# Fitting a nanobody to the helix and strands of acylphosphatase

This site on acylphosphatase asks a binder to cover an oily surface without stranding the charges around it. Leucine and isoleucine side chains lie where a helix meets the neighbouring strands, bordered by arginines and an aspartate. Burying the hydrocarbon is generally favourable, but a charged group that loses its water needs a polar partner in exchange.

The target sequence was: MTDRRRIRAIVEGRVQGVGFRWFVMRAAEELDIFGWVKNRLDGTVETVAEGDSDAIDRFIGALLRGPASARVTNIDISEEEPGGEFTEFNLKY

The starting binder was a nanobody (VHH) of 115 residues: QLQLVESGGGLVQAGGSMRLSCAASRNLGFLYMGWHRQAPGKQRELVAKIVDDDIDEADSVKGRFTISRDNTKNTVYLQMNSLKVEDTAVYYCAAITRADYIMYWGQGTQVTVSS

Backbone model:
């Protein structure tokens, strides 16, 4: 029995132009998280992540930490039904 | 629902110390507990955080402020030493739980540092 979960997160702060998306992609690779990450036009970073429940918890922790050059000041997380359509974790434009 | 209640703020002289407390109404398993502050006319800024077991303090307060928690009381603390006038702000507690991944905020407590 797989306890899979899916989230959508909007990360606010100094999070663009600071290596944040690459940091997120590395975290997803390490945690076997599938989905995507992108910069939004409003200066936030959006990600959709699907994986095991424990991996999702750790992934949220990574978002809150960010790379050393980032400053995360808020995060908005929604849970979604797992879709199973992701086979990798991509940079989305 | 989670409620966060800050306490311990007030007036203190520069160079002094103060301890803030933030009590959570329930033990829901915390991914994030943090202190933020907002000075008049400025944006809210992160002061210190605990993400799982990892502690991080902002450069502006490193060495002076220490975040800690007491899991038996569902409480996070901010020990503030060597206070400066520029530390004057409303201090807010924030948390994210495993239960719903929502970031909850307290109502804030005023810290005023006089010279």
């Amino acid at each position: 029995m797989t306890d899979r979960r899916r989230i959508r997160a909007i990360v606010e702060g100094r999070v663009q132009g600071v290596g944040f998306r690459w940091f997120v992609m590395r975290a997803a690779e390490e945690l076997d998280i599938f989905g995507w990450v992108k910069n939004r036009l409003d200066g936030t970073v959006e990600t959709v992540a699907e994986g095991d429940s424990d991996a999702i918890d750790r992934f949220i922790g990574a978002l809150l930490r960010g790379p050393a050059s980032a400053r995360v000041t808020n995060i908005d997380i929604s849970e979604e039904e797992p879709g199973g359509e992701f086979t990798e974790f991509n940079l989305k434009y | 629902q989670l409620q966060l209640v800050e306490s311990g703020g007030g007036l203190v002289q520069a160079g002094g110390s103060m301890r803030l407390s933030c009590a959570a109404s329930r033990n829901l398993g915390f991914l994030y507990m943090g202190w933020h502050r907002q000075a008049p006319g400025k944006q809210r800024e992160l002061v210190a955080k605990i993400v799982d077991d990892d502690i991080d303090e902002a450069d502006s307060v490193k060495g002076r402020f220490t975040i800690s928690r007491d899991n038996t009381k569902n409480t996070v603390y901010l020990q503030m030493n060597s206070l400066k006038v520029e530390d004057t702000a409303v201090y807010y507690c924030a948390a994210i739980t495993r239960a719903d991944y929502i970031m909850y905020w307290g109502q804030g407590t005023q810290v005023t540092v006089s010279s």

All structures and binding outcomes here are predictions, with no measurements behind them. Numbering runs sequentially along each chain and follows no antibody scheme.

In the starting model, binder Leu31, Tyr32, Val51 and Ile96 lay against the target helix, while Lys49, Asp52, Asp54 and Arg98 made polar contacts with it. Binder Tyr101 reached both helix and strands. Each mutant carried one or more swaps in the binder and was compared with the current lead, the best design up to that point.

## CDR3 and the edge of CDR2

The mutant Y101A, in CDR3, was predicted to bind far more weakly than the starting design. The tyrosine had hydrogen-bonded to target Arg5 and Asp57 while resting against Arg5, Ile7, Ile56, Ile60 and Ile77. Alanine offers neither a ring nor a hydroxyl, and the mutant could not be placed reliably on the target.

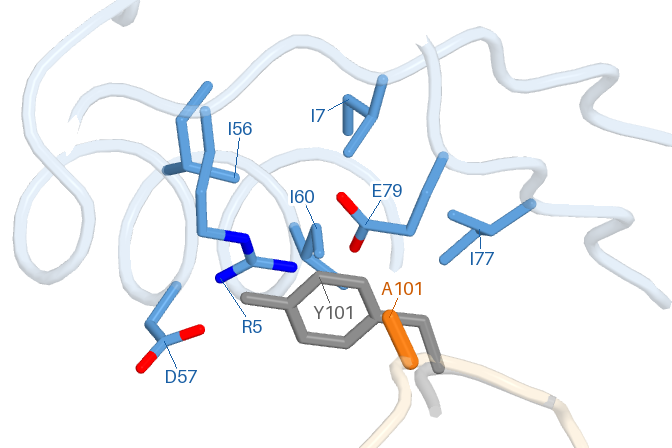
Y101A is shown with the old side chain in gray, the new one in orange and target residues, including Arg5, Asp57 and Ile60, in blue. Throughout, dashed lines are the polar contacts of just the one model drawn; the text follows the consensus of the predictions, so the two can differ.

Further along CDR3, M103H was predicted to be neutral. Methionine and histidine both only grazed target Asn74 and Ile75, suggesting that little depended on this side chain. A salt bridge appeared elsewhere, between binder Asp56 and target Arg71, without evident benefit. The swap was not kept.

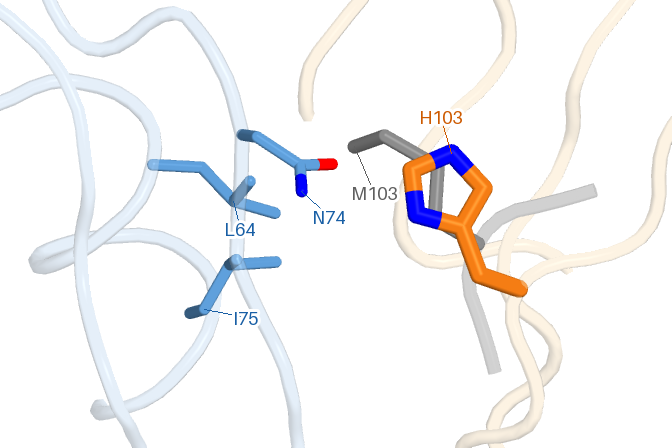
M103H is shown beside target Leu64, Asn74 and Ile75.

The CDR3 swap I96L was predicted to be beneficial, and this mutant became the current lead. Isoleucine had rested on target Leu64, whereas leucine lightly brushed Ile60, Ile75 and Ile77. Binder His36, in the framework, also gained contact with target Thr73. Moving the side chain's branch point preserves its hydrophobicity and may have let the nanobody settle more comfortably.

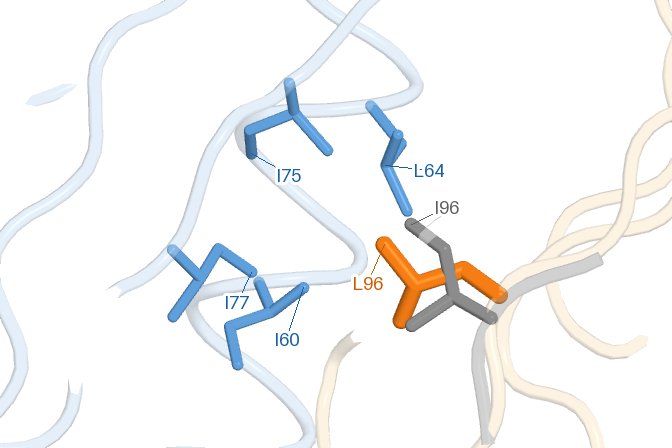
I96L is shown among target Ile60, Leu64, Ile75 and Ile77.

On that background, E57W in CDR2 was predicted to be tolerated, with no clear gain, and was set aside. Like the glutamate, the tryptophan only skimmed target Arg71. Such different side chains probably performed alike because neither engaged the target closely.

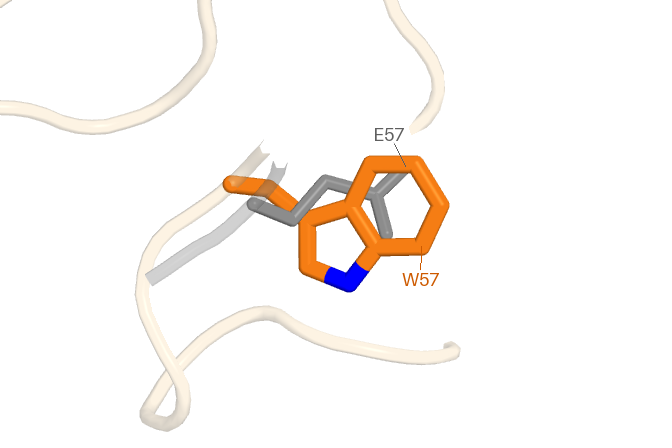
E57W is shown with no target residue near enough to be drawn.

Predicted binding was much weaker with L96H in CDR3. Leucine had sat at the edge of target Ile60, Ile75 and Ile77, but the histidine mutant had no dependable bound arrangement. A polar ring would probably find few hydrogen-bond partners among these isoleucines, so even a position with light contacts can be selective.

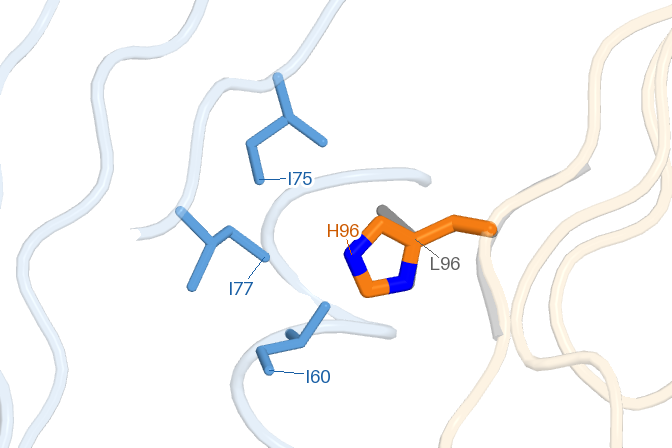
L96H, laid onto the earlier design's pose, is shown near target Ile60, Ile75 and Ile77.

## The helix face and its charged border

The CDR3 mutant Y101L was predicted to bind more weakly than the current lead. Leucine still met target Ile60 and Ile77 but gave up the tyrosine's contacts with Ile7 and Ile56 and its hydrogen bond to Asp57. Binder His36 also lost contact with target Thr73. Hydrophobicity appeared to supply only part of what this position needed.

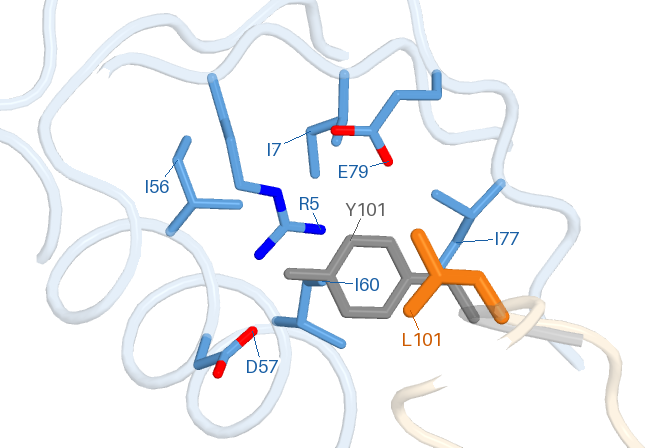
Y101L is shown with target residues including Ile7, Ile56, Asp57, Ile60 and Ile77.

In CDR2, V51W was predicted to be severely damaging. Valine had fitted against target Gly61, Leu64 and Arg65, and no credible complex emerged with tryptophan. A glycine leaves a shallow hollow on a helix that a small side chain can approach closely. The indole ring was probably too large for that space.

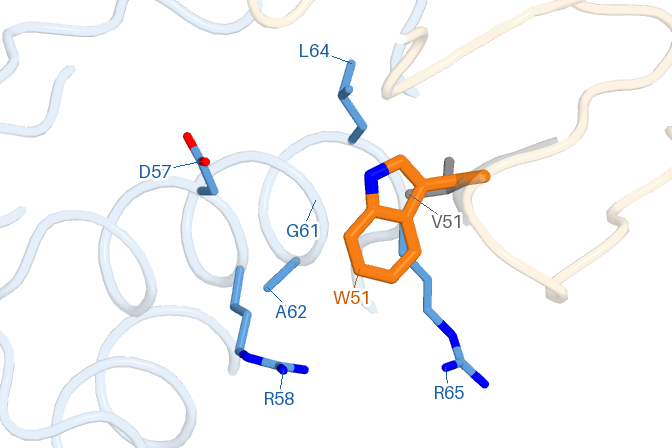
V51W is shown with target residues including Gly61, Leu64 and Arg65.

The CDR1 mutant L31F was far less likely to bind, by the model. Leucine had lain against target Asp57 and Ile60 in the current lead, while phenylalanine left the binder's placement uncertain. Both are hydrophobic, so the likely difficulty was the size and shape of the rigid ring.

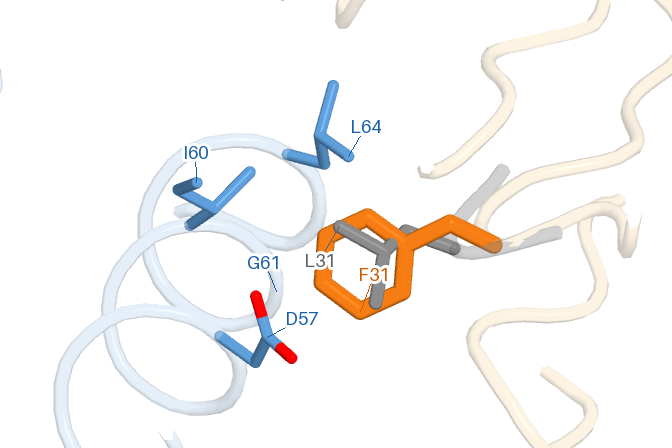
L31F is shown beside target Asp57, Ile60, Gly61 and Leu64.

Together, the CDR3 swaps R98Y and A99R were predicted to be deleterious. Binder Arg98 had only brushed target Asp57 in the current lead, and tyrosine made fuller contact. Binder Ala99 had lacked a steady partner, and its replacement just reached target Arg5, while binder His36 parted from target Thr73. Removing a positive charge near an aspartate or adding one near an arginine could each have hurt, but the pair did not separate these effects.

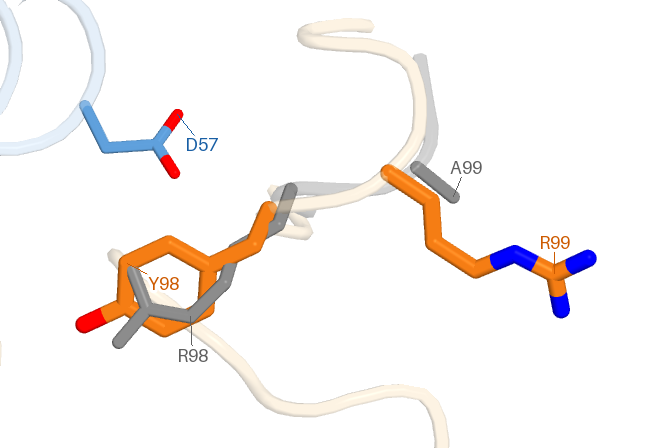
R98Y and A99R are shown with target Asp57.

With A58Y in CDR2, predicted binding was weaker. Alanine had scarcely reached target Arg71, whereas tyrosine lay against it. Aromatic rings often pair well with arginine, so the contacts did not explain the loss. More contact does not necessarily make a better design.

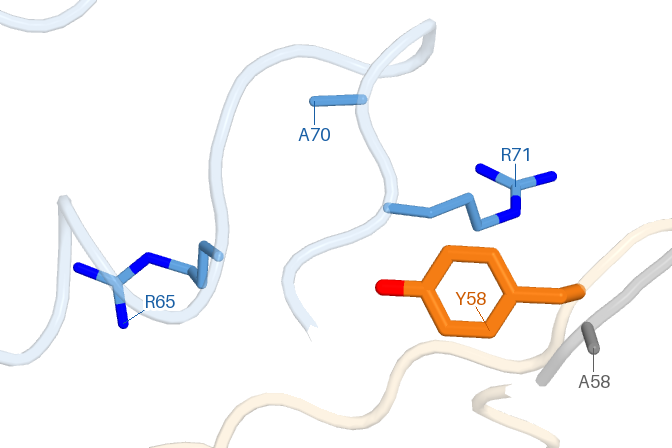
A58Y is shown near target Arg65, Ala70 and Arg71.

A mutant combining D52Y in CDR2 with Y101K in CDR3 was predicted to bind far more weakly, and its position on the target was unresolved. Binder Asp52 had formed a salt bridge with target Arg65, which tyrosine cannot reproduce. Binder Tyr101 had covered the target's isoleucines and hydrogen-bonded to its Asp57. Lysine might pair with that aspartate, but would bring a charge to an oily surface. Either swap, or both, could have been responsible.

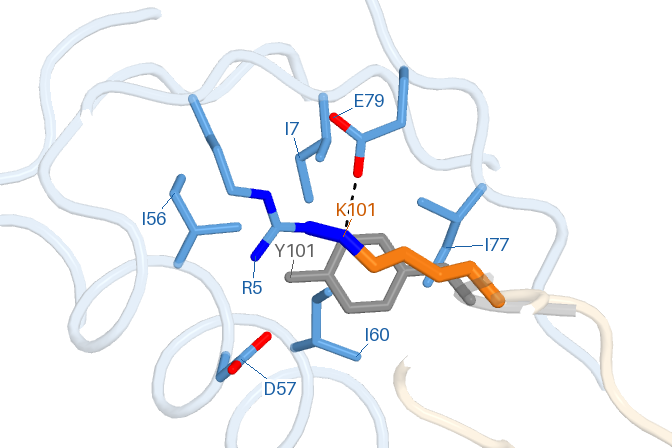
Y101K is shown with target residues including Arg5, Asp57, Ile60 and Ile77.

## The periphery of CDR1 and CDR2

The CDR1 swap G29D was predicted to be advantageous and joined I96L in the current lead. Neither glycine nor aspartate held a steady contact with the target. However, binder Leu31 gained contacts with target Gly61 and Leu64, and binder Arg98 settled against target Asp57, while binder Tyr101 lost touch with target Ile7. Replacing a flexible glycine may have favoured a loop shape that presented its neighbours better.

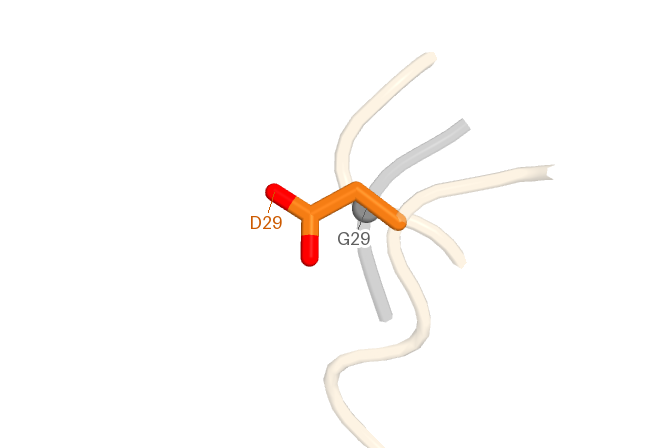
G29D is shown with no target residue close enough to appear.

The mutant carrying M33W in CDR1 and E57Y in CDR2 was predicted to bind more tightly, and both swaps were carried forward. Binder position 33 had no lasting target contact before or after. Binder Glu57 had none in the preceding lead either, and tyrosine only grazed target Arg71. These contacts explained little. Altered packing within the nanobody was a possible cause, but neither swap was tested alone, so neither could be given the credit.

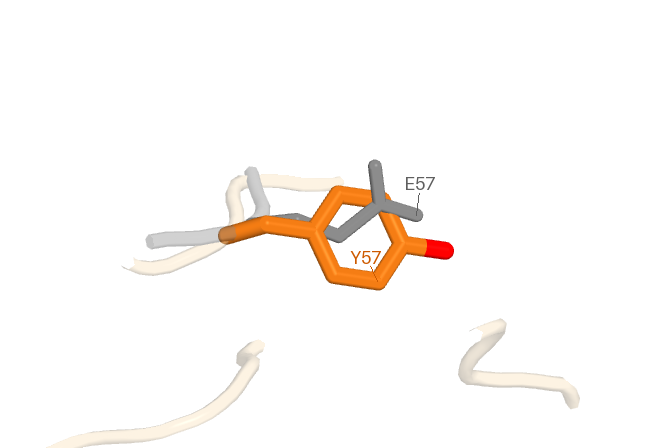
E57Y is shown with no target residue within drawing distance.

## Around target Ile60, Leu64 and Arg65

The CDR2 swap V51T was predicted to be strongly deleterious. Valine had still nestled against target Gly61, Leu64 and Arg65, whereas threonine yielded no trustworthy complex. Threonine is close to valine in size but trades a methyl for a hydroxyl, which is costly to bury without a partner. Taken with V51W, this suggested that the position needed to be both compact and nonpolar.

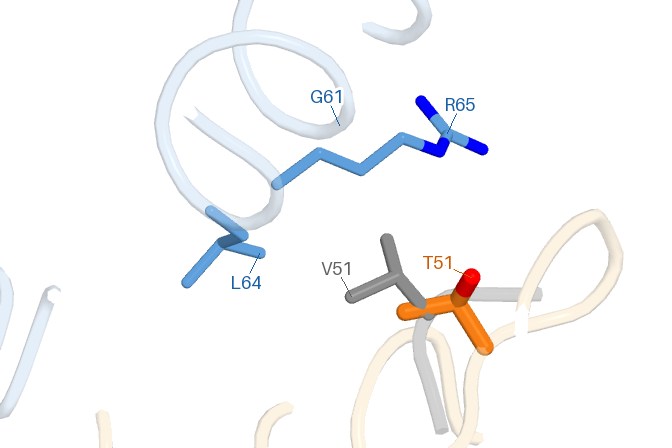
V51T, laid onto the earlier design's pose, is shown against target Gly61, Leu64 and Arg65.

Y101L was tried again in CDR3 of the updated lead, and predicted binding was much weaker. Tyrosine had contacted target Arg5 and Ile60 and hydrogen-bonded to Asp57, while leucine met only Ile60 and Ile77. Packing was also lost between binder Arg98 and target Asp57, and between binder Trp105 and target Asn74. The penalty was larger than before, perhaps because neighbouring contacts now relied more on the tyrosine.

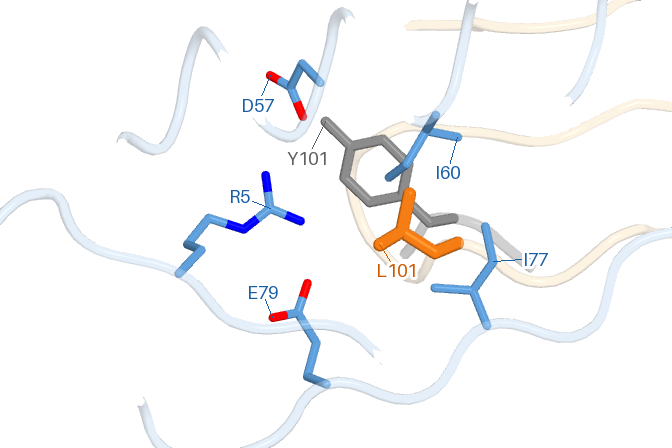
Y101L is shown with target Arg5, Asp57, Ile60, Ile77 and Glu79.

Pairing Y32I in CDR1 with L96T in CDR3 made the nanobody much less likely to bind, by the model. Binder Tyr32 had covered target Leu64, and binder Leu96 had lightly touched target Ile75. No convincing bound structure remained. Losing the ring and adding a hydroxyl near an oily patch were both plausible causes. The latter would agree with L96H, although this mutant could not establish it.

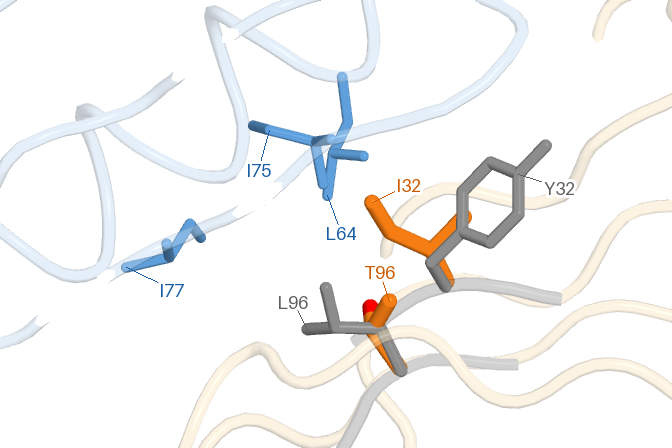
Y32I and L96T, laid onto the earlier design's pose, are shown near target Leu64, Ile75 and Ile77.

K49N, in CDR2, was predicted to be highly damaging. Lysine had hydrogen-bonded to the backbone of target Leu64 and Arg65, whereas asparagine made only glancing contact with Arg65. Binder Asp54 gained a backbone hydrogen bond with that arginine, but binder Asp52 lost its salt bridge to it. Exposed carbonyls near the end of a helix suit a positive amine, and asparagine probably lacked the reach and charge to substitute.

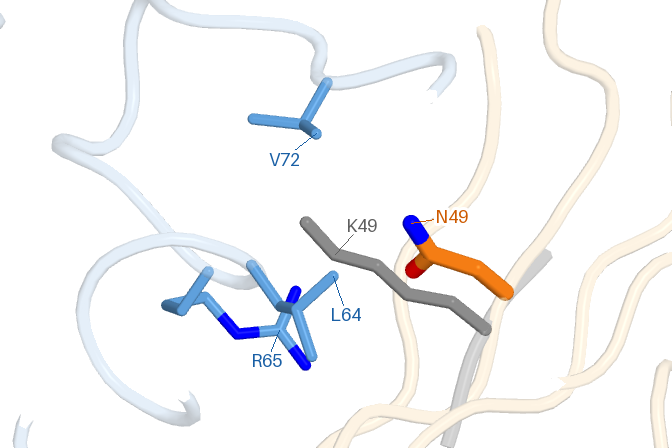
K49N is shown beside target Leu64, Arg65 and Val72.

## The interface as a whole

The best design carried I96L, G29D, M33W and E57Y, and was predicted to bind far more tightly than the start, with a confidently modelled interface.

Its sequence was: QLQLVESGGGLVQAGGSMRLSCAASRNLDFLYWGWHRQAPGKQRELVAKIVDDDIDYADSVKGRFTISRDNTKNTVYLQMNSLKVEDTAVYYCAALTRADYIMYWGQGTQVTVSS

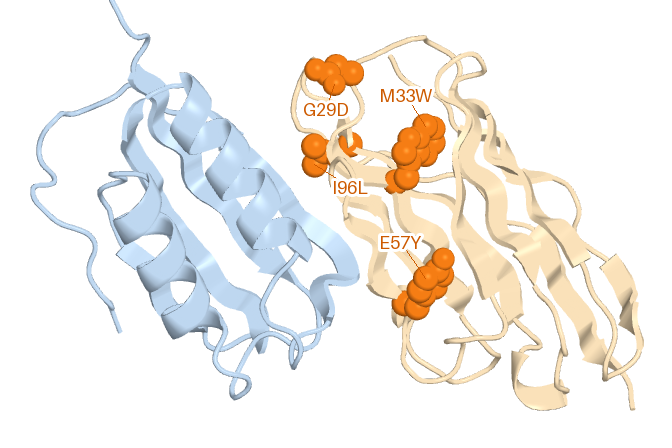
The final complex is shown with the target in pale blue, the binder in pale orange and the side chains that differ from the start as orange spheres.

The predictions favoured a closely fitted hydrophobic centre over the target helix. Binder Leu31 covered target Ile60 and Leu64, and a small, nonpolar Val51 sat over target Gly61. Binder Tyr32 also lay on target Leu64, although its role was never isolated. At binder position 96, leucine was preferred to isoleucine and strongly preferred to histidine. Position 101 did best with tyrosine, which offered a ring to target Arg5 and Ile60 and a hydrogen bond to Asp57.

Around that centre, the favoured design matched the target's polar groups. A long, positive Lys49 on the binder reached the helix backbone. Salt bridges joined binder Asp52 and Asp54 to target Arg65, binder Arg98 to target Asp57, and binder Asp59 to target Arg71. The binder's framework residues His36 and Trp105 rested on target Thr73 and Asn74, respectively.

The predictions argued against bulky rings at binder positions 31, 51 and 58, polar groups at 51 and 96, a short neutral residue at 49, and loss of the tyrosine at 101. They favoured preserving the main contacts while making a modest change of shape at 96 and adjusting the periphery, with aspartate at 29 and the pairing of Trp33 with Tyr57.